An antibody Fv against an Exiguobacterium stress response protein

The surface we are looking at is mostly helical, a patch of valine, isoleucine and methionine side chains with polar and charged neighbours, extending onto nearby strand and loop residues. It belongs to our target, an Asp23/Gls24 family envelope stress response protein from Exiguobacterium, and the binder covering it is an antibody Fv.

Here is the target: MKGVESMSYNLNNADGVVNVSQQVIEVIAGVAVQETEGIAFTQDDSKLQEKQMVKLVKVEDEDGAITVSLSVHIKYGMSIIKTAGKVQERIAQDMENMLAFQPKAVNVRVIGLLKG

And here is the starting Fv: VH: QVQLVESGGGVVRPGRSLRLSCAASGFTLRSYKINWVRQAPGKGLEWVAYIGITGGRAYYRDSVKGRFTISRDDSKNTLYLQMNSLRTEDTAVYYCARTKKVRYEGYSLLFGMDVWGLGTTVTVSS VL: DIVMTQSPLSLSVTPGEPASISCRSSQSLRALFGLSALDWYLQKPGHSPQLLIYLASNRASGVPDRFSGSGSGTEYTLKISRVEAEDVGVYYCMQDLRAPHTFGQGTKLEIK

In silico complex, binder last:
């Protein structure tokens, strides 16, 4: 709760405003990465801690326009553009379906490659 | 009161285009996730595409990506489906359907297509 | 794509008797908050589909309480406690978790 309670966002949708914690956005991003083949936050996401997620998922709020940014690793031999695109599409879709909110952008920063 | 009405269906040859319309009344179309769902003769339901609320991001089934485009005219409260490079397997009744807004613990969730139009028929044949 | 499989594909029921339709998904349909993103639709002969159940167990507005939904994860069930003549049609489950949204094959319910 500490660090997370200082990070929440007012999302404007057609029905008004929904306040959403950073943790909810981290869960959405986490599921998107977990369920996409060839991408991960770290070399071993099974050891990934909540404290690390705050550093790997950034949320920017510019007057109600939300941008979500991820730092990830992609597997050798996979298309970086296609793999990152799948995650971007999934996060945007899940935010819309579960928060009734469409982010301005979902950015994927590839900070390394997954190794065997 | 709340209503969706599709139009623009017809008979066309493969490779041609059609534009379907979905006119909404009793609610503001822009405020809802709106789907296109089709049903080929004698077959089951098949989801085709949706356009999300605000901002207009659209998602498509793979078999229509690059050929079909959703757009919205807020001034007419009308959704469009532009269908290019039509194939015989696109023959179907096309429905537009609104996704329900569900309140849950302060959140607004988008689940359940609660309002459907009557459909418009597209026939693609030589 | 998440594959949805219904059984049975056809069901013939004596009026007043119960009916049960199952739906299986190839992946979990668990959404945020532990909710299950599974809808049930009925298409009566000659009509557009109509929503019966959303989020696995919630009845849509105007749907009689003889209809109930249950299940989680990958296994879901629609039950009709006492089938009436107006219940004739094709029942579809659909995963509403994410695009591309996918329907089951449909279950045709007929009266004996």
């Amino acid at each position: 709760m500490k660090g997370v309670e200082s990070m929440s966002y007012n999302l404007n949708n057609a029905d008004g405003v929904v306040n959403v914690s950073q943790q909810v956005i981290e869960v959405i991003a986490g599921v998107a990465v977990q369920e996409t083949e060839g991408i991960a936050f770290t070399q071993d996401d099974s050891k990934l801690q909540e404290k690390q997620m705050v550093k790997l998922v950034k949320v920017e709020d510019e007057d109600g326009a939300i941008t979500v940014s991820l730092s990830v690793h992609i597997k050798y031999g996979m298309s970086i553009i296609k793999t990152a695109g799948k995650v971007q599409e999934r996060i945007a879709q899940d935010m819309e379906n579960m928060l009734a909110f469409q982010p301005k952008a979902v950015n994927v920063r590839v900070i390394g490659l997954l190794k065997g | 009161q709340v209503q969706l009405v599709e139009s623009g269906g017809g008979v066309v040859r493969p490779g041609r285009s059609l534009r379907l319309s979905c006119a909404a009344s009793g609610f503001t179309l822009r405020s809802y996730k709106i789907n296109w769902v089709r049903q080929a003769p004698g077959k089951g339901l098949e989801w085709v595409a949706y356009i999300g609320i605000t901002g207009g991001r659209a998602y498509y089934r793979d078999s229509v990506k690059g050929r079909f485009t959703i757009s919205r005219d807020d001034s007419k409260n009308t959704l469009y489906l532009q269908m290019n490079s039509l194939r015989t397997e696109d023959t179907a009744v096309y429905y537009c359907a609104r996704t329900k807004k569900v309140r849950y613990e302060g959140y607004s969730l988008l689940f359940g297509m609660d309002v459907w139009g009557l459909g418009t028929t597209v026939t693609v044949s030589s | 794509d998440i594959v949805m499989t219904q059984s049975p594909l056809s069901l013939s029921v004596t009026p007043g008797e119960p009916a049960s339709i199952s739906c299986r998904s190839s992946q979990s349909l668990r959404a945020l908050f532990g909710l299950s993103a599974l809808d049930w639709y009925l298409q009566k002969p000659g009509h557009s589909p109509q929503l019966l159940i959303y989020l696995a167990s919630n009845r849509a507005s105007g749907v009689p309480d003889r209809f109930s939904g249950s299940g989680s994860g990958t296994e879901y069930t629609l039950k009709i406690s006492r089938v009436e003549a107006e219940d004739v049609g094709v029942y579809y489950c659909m995963q509403d978790l994410r695009a591309p949204h996918t329907f089951g094959q449909g279950t045709k319910l007929e009266i004996k």

All the structures and outcomes I describe are computed, not measured. Numbering runs sequentially along each chain, without an antibody scheme. I call binder residues heavy-chain or light-chain; all others are the target's. Each candidate is built on and compared with the current lead, initially the starting Fv.

1. We begin with heavy-chain L109R/L110I. The first leucine rests against Met98; the second touches Glu96, Asn97 and Ala100, with a backbone hydrogen bond to Asn97. For this pair, predicted binding is far lower. No reliable pose emerges. Arginine may suit the nonpolar methionine poorly, but either replacement could be responsible.

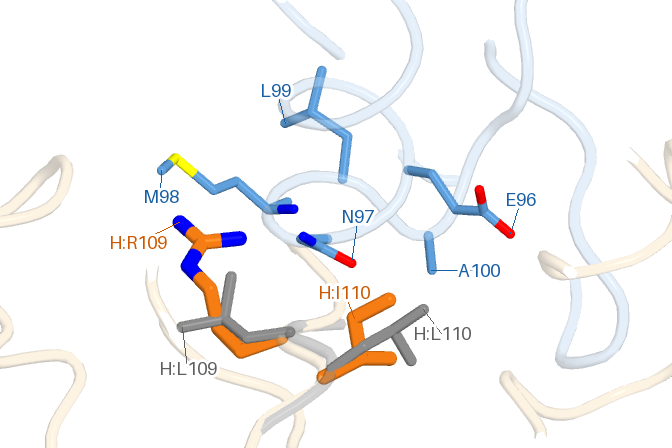
Heavy-chain L109R/L110I is laid onto the earlier pose beside target residues Glu96 to Ala100, with old side chains gray, new ones orange and the target blue. These views use one predicted model apiece and draw its polar contacts as dashes; the text goes by what most predictions agree on, which may be fewer bonds.

2. Light-chain L32E changes a leucine lying against Val27, Ile28 and Met98. Modelled engagement of the target wanes sharply. The Fv cannot be placed with confidence, probably because a carboxylate is costly to bury among nonpolar side chains.

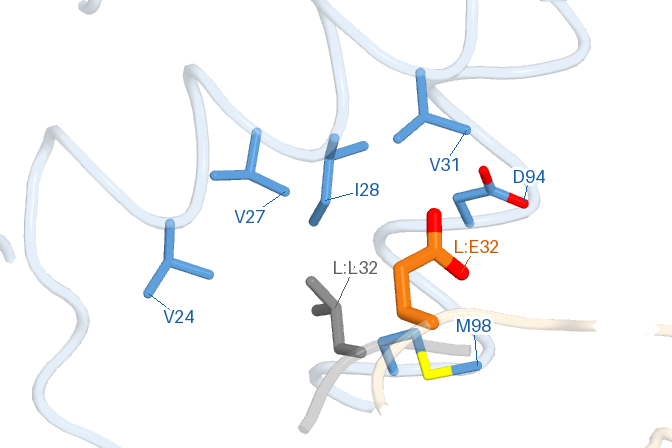
Light-chain L32E is shown with target Val27, Ile28 and Met98.

3. Light-chain A31I/H101Y changes an alanine touching Met98 and a histidine with no consistent partner. What it produces is much tighter predicted binding, and it becomes the current lead. The isoleucine keeps Met98, the tyrosine hydrogen-bonds to Asn97, and heavy-chain Phe111 settles against Asn97, though heavy-chain Tyr59 loses its bond to the Gln93 backbone. Fuller packing and tyrosine's longer reach may both contribute.

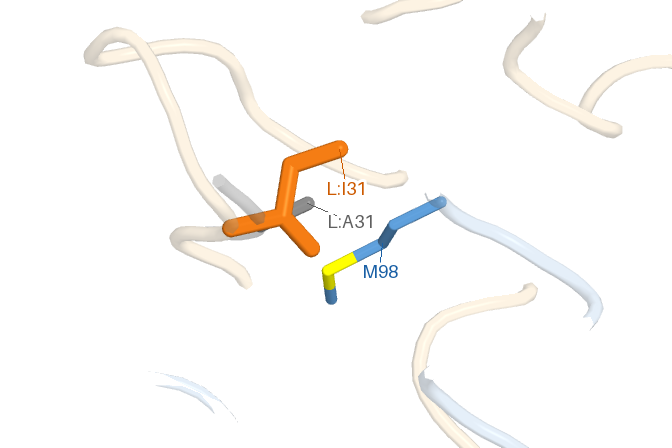
Light-chain A31I is shown with target Met98.

4. Heavy-chain L110T changes only the CDR-H3 leucine spanning Glu96, Asn97 and Ala100. Here, computed binding is far lower. Threonine keeps the backbone bond to Asn97 and adds a bond to the Glu96 backbone, but retains packing only with Ala100. Heavy-chain Ile53 also loses its packing with Glu96. Apparently, added hydrogen bonding cannot repay the lost nonpolar coverage.

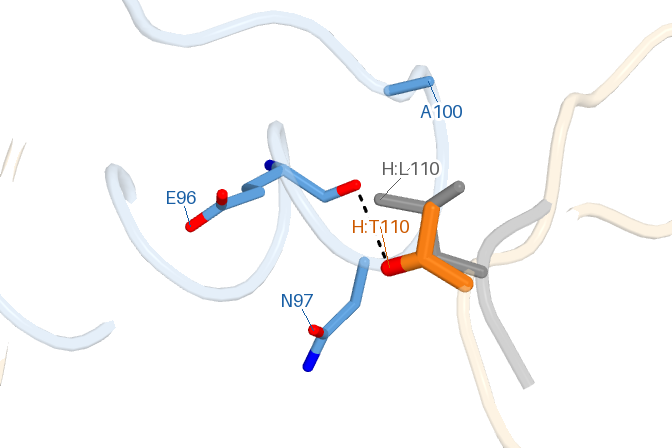
Heavy-chain L110T is shown with target Glu96, Asn97 and Ala100.

5. Heavy-chain R103K/L110N changes that same leucine and an arginine that now has no stable contact. Predicted engagement falls steeply. There is no dependable pose to inspect, but the threonine result makes me suspect the loss of leucine.

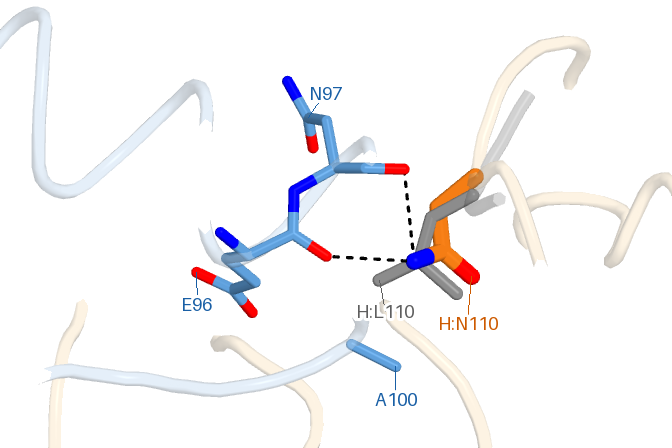
Heavy-chain L110N is shown with target Glu96, Asn97 and Ala100.

6. Next comes heavy-chain I53V/light-chain L32V. The isoleucine touches Glu96 and Ala100, its backbone bonding to Glu96; the leucine covers Val27, Ile28 and Met98. The result is much weaker modelled binding. The pose is uncertain. Both sites stay nonpolar, so valine may simply be too short at one or both.

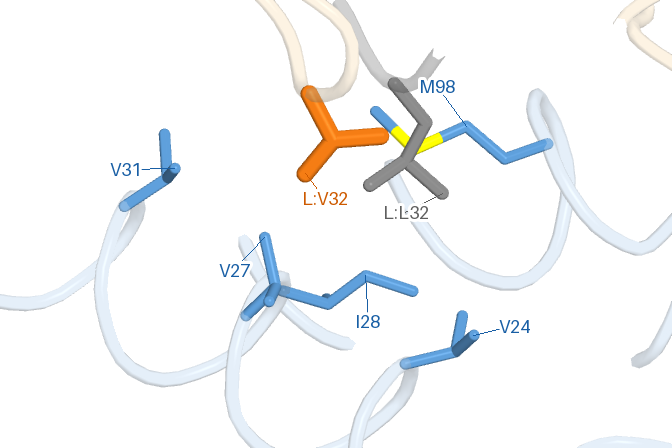
Light-chain L32V is shown with target Val27, Ile28 and Met98.

7. Heavy-chain Y59R/light-chain A99L changes a tyrosine lying across Glu89 and Gln93, and an alanine whose backbone bonds to Gln93. For this candidate, expected binding is far lower. Without a trustworthy pose, I can only suggest a missing ring or crowding near Gln93.

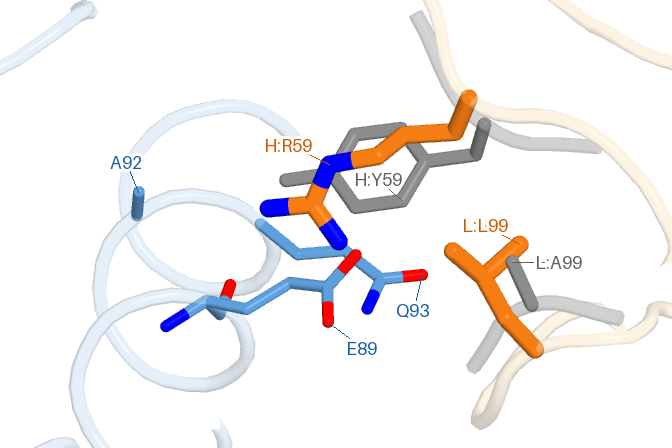
Heavy-chain Y59R/light-chain A99L is laid onto the earlier pose beside target Glu89, Ala92 and Gln93.

8. Light-chain I31T/L32I changes neighbouring CDR-L1 residues that both touch Met98, the second also reaching Val27 and Ile28. Predicted engagement intensifies, and this becomes the current lead. Both positions keep their partners, and light-chain Phe33 joins them against Met98. The loop plausibly fits the patch better, though we cannot credit either replacement alone.

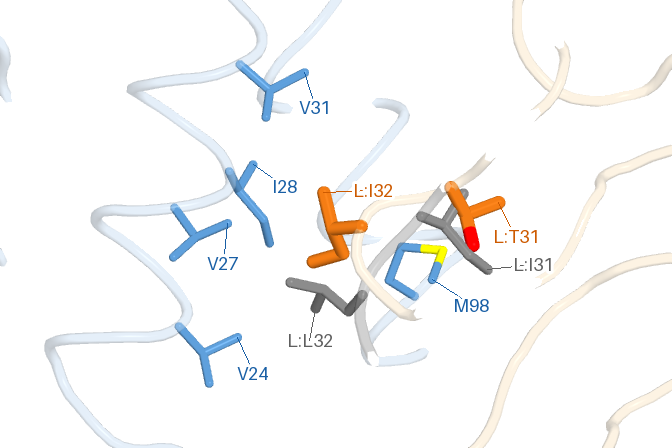
Light-chain I31T/L32I is shown with target Val27, Ile28 and Met98.

9. Heavy-chain R57K/light-chain I32L changes an arginine resting on Ala92 and the isoleucine over Val27, Ile28 and Met98. What this produces is weaker computed binding. Lysine leaves Ala92 and only grazes Gln102, while leucine keeps the same partners. The cost could lie in the lost arginine contact, the shape of leucine, or both.

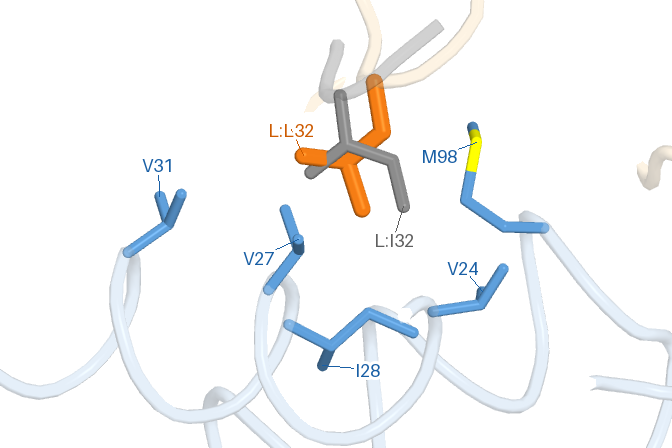
Light-chain I32L is shown with target Val27, Ile28 and Met98.

10. Light-chain L97Y changes a CDR-L3 leucine that just brushes Asp94 and Asn97. For this replacement, predicted binding is higher, and we carry it forward. Tyrosine lies against Glu35 and Arg90 and hydrogen-bonds to both. Heavy-chain Tyr59 gains bonds to the Glu89 and Gln93 backbones, and the bond from light-chain Tyr101 to Asn97 reappears. A ring tipped with a hydroxyl, which can both donate and accept, seems well suited to these opposite charges.

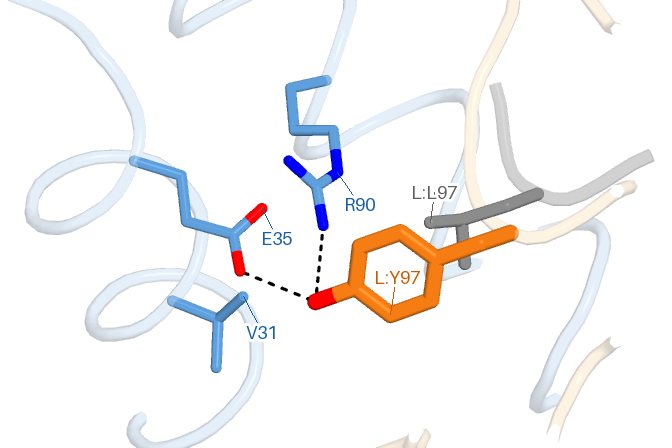
Light-chain L97Y is shown with target Val31, Glu35 and Arg90.

11. Heavy-chain G52Y/light-chain A99K changes a glycine skimming Glu96 and the alanine whose backbone bonds to Gln93. Modelled engagement wanes. Tyrosine reaches Glu96, Ala100 and Gln102, lysine forms a salt bridge with Glu89, and Glu96 gains other partners. But heavy-chain Ile53 loses its hold on Glu96 and Ala100, which may outweigh all those additions.

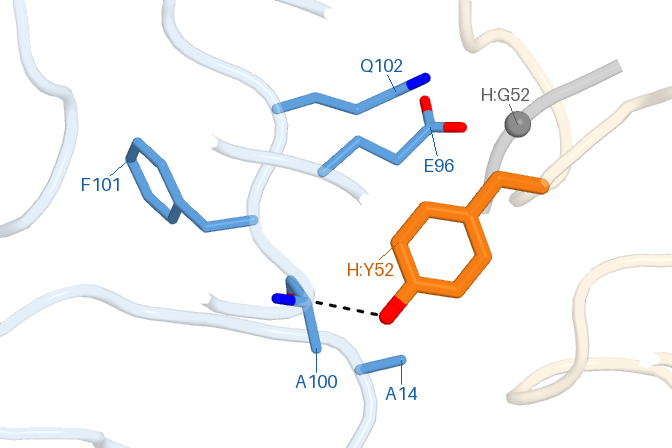
Heavy-chain G52Y is shown with target Glu96, Ala100 and Gln102.

12. Light-chain R98Y/A99Q changes that alanine again, along with an arginine that salt-bridges Glu35 while lying against the similarly charged Arg90. The prediction is weaker binding. Tyrosine hydrogen-bonds to Glu35 and glutamine to Gln93, but the salt bridge goes, as do the bond from light-chain Tyr97 to Glu35 and the bonds of heavy-chain Tyr59. Relieving the repulsion apparently does not cover those losses.

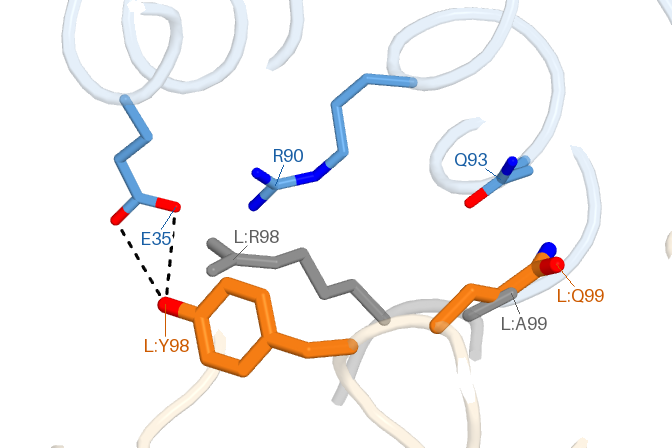
Light-chain R98Y/A99Q is shown with target Glu35, Arg90 and Gln93.

13. Heavy-chain G106L/light-chain Y97A changes a glycine in slight contact with Val18 and the tyrosine linking Glu35 and Arg90. For this pair, computed binding is lower. Leucine still only grazes Val18, alanine reaches neither charged residue, and heavy-chain Tyr59 and light-chain Tyr101 lose their hydrogen bonds. That reverses the gains of candidate 10, so removing the tyrosine is the likely cause.

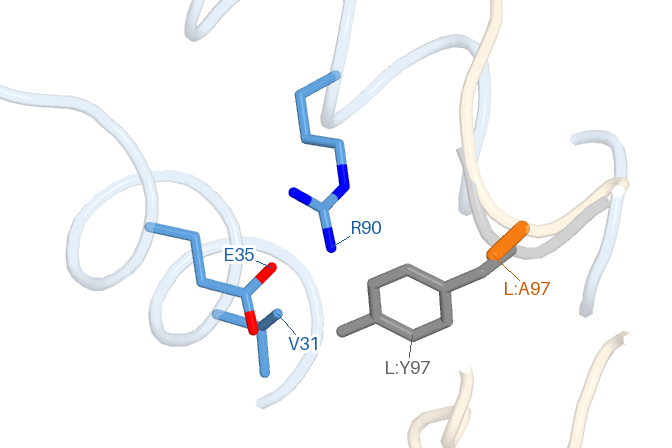
Light-chain Y97A is shown with target Val31, Glu35 and Arg90.

14. Heavy-chain T54Y changes a threonine that scarcely meets Gln102. Predicted engagement persists about unchanged, and the current lead stays. Tyrosine rests on Ala14, while heavy-chain Lys101 loses its packing and salt bridge with Asp15. Perhaps gain and loss cancel.

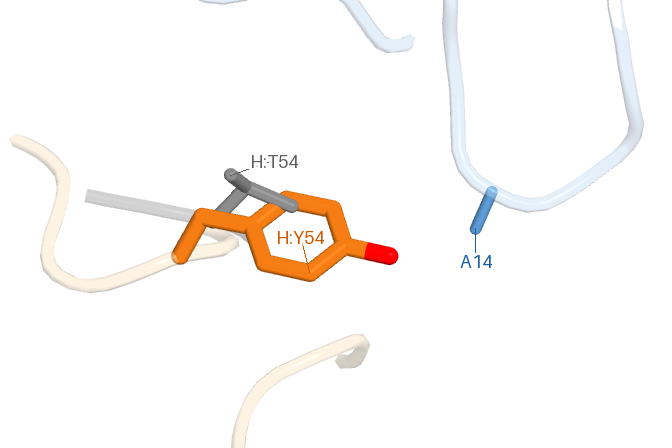
Heavy-chain T54Y is shown with target Ala14.

15. Heavy-chain I53P/F111R changes the isoleucine on Glu96 and Ala100, and a phenylalanine against Asn97 and Met98. What it produces is far weaker modelled binding. No convincing pose is found. Proline lacks a backbone amide hydrogen to donate, and arginine would bring charge beside Met98, so either could be at fault.

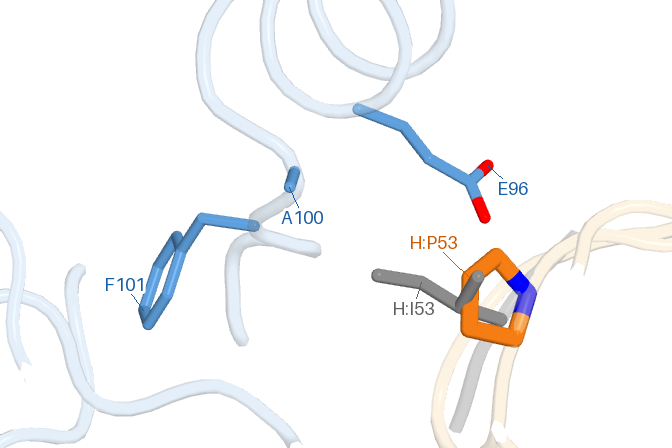
Heavy-chain I53P is laid onto the earlier pose beside target Glu96, Ala100 and Phe101.

16. Heavy-chain I53H/light-chain Y97L changes the same isoleucine and the tyrosine on Glu35 and Arg90. Here, expected binding is far lower. Histidine bonds to the Ala100 backbone but gives up Glu96, leucine merely brushes Gln93 and Asn97, and heavy-chain Tyr59 loses its hydrogen bonds. The drop exceeds the gain in candidate 10, suggesting that histidine adds a cost of its own.

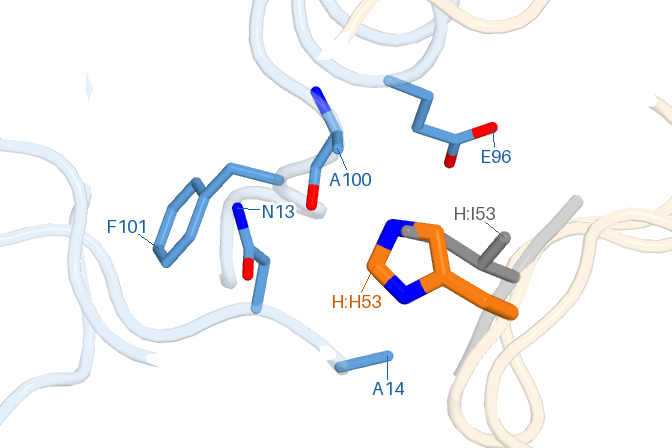
Heavy-chain I53H is shown with target Glu96, Ala100 and Phe101.

17. Heavy-chain G52K/R57A changes the glycine skimming Glu96 and the arginine now touching Ala92 and Gln102. Predicted engagement wanes markedly. Lysine lies against Glu96 and Gln102, alanine finds no lasting partner, and heavy-chain Tyr59 loses its bond to the Gln93 backbone. Added bulk and lost arginine packing may both unsettle CDR-H2.

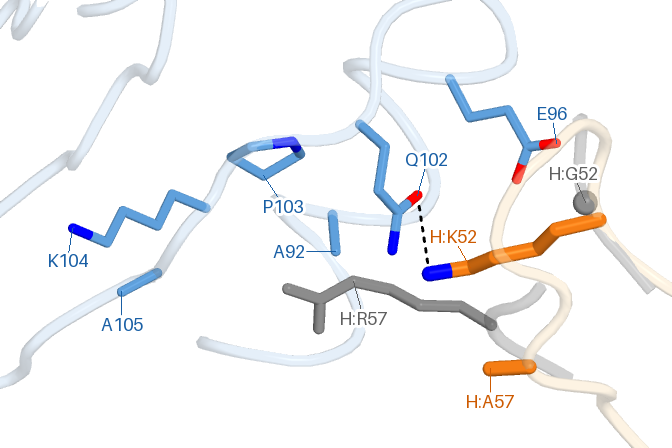
Heavy-chain G52K/R57A is shown with target Ala92, Glu96 and Gln102.

The best design overall is candidate 10. It differs from the start by light-chain A31T/L32I/L97Y/H101Y, has a confidently modelled interface, and is predicted to bind far better.

Here is its sequence: VH: QVQLVESGGGVVRPGRSLRLSCAASGFTLRSYKINWVRQAPGKGLEWVAYIGITGGRAYYRDSVKGRFTISRDDSKNTLYLQMNSLRTEDTAVYYCARTKKVRYEGYSLLFGMDVWGLGTTVTVSS VL: DIVMTQSPLSLSVTPGEPASISCRSSQSLRTIFGLSALDWYLQKPGHSPQLLIYLASNRASGVPDRFSGSGSGTEYTLKISRVEAEDVGVYYCMQDYRAPYTFGQGTKLEIK

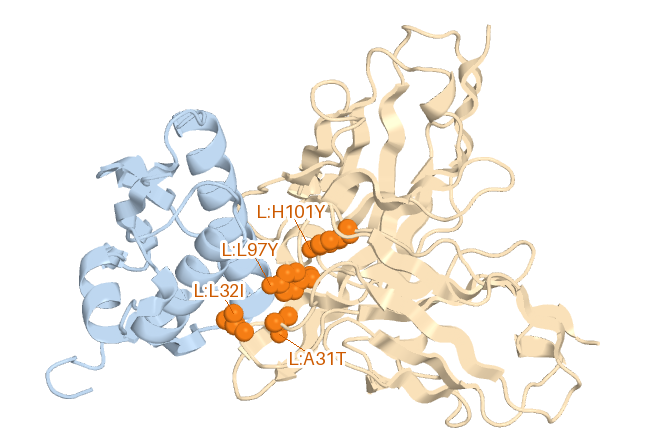
The whole final complex shows the target in pale blue and the binder in pale orange, with side chains that differ from the start as orange spheres.

So what does this target want? The predictions favor nonpolar cover over Val27, Ile28 and Met98. Light-chain Ile32 takes the first two, while heavy-chain Leu109 and Phe111 and light-chain Phe33 surround the methionine, with room for light-chain Thr31. Along Glu96, Asn97 and Ala100, they favor heavy-chain Ile53 and Leu110, aliphatic residues that combine packing with backbone hydrogen bonds.

On the polar surface, they favor tyrosines: most clearly light-chain Tyr97 at Glu35 and Arg90, and, from paired replacements only, light-chain Tyr101 at Asn97 and heavy-chain Tyr59 at Glu89 and Gln93. With that same caution, they favor keeping arginine at heavy-chain 57 and light-chain 98, and small residues at heavy-chain 52 and light-chain 99. They argue against putting charge on the nonpolar patch, shortening the aliphatic anchors or making them polar, and adding contacts that displace the existing ones.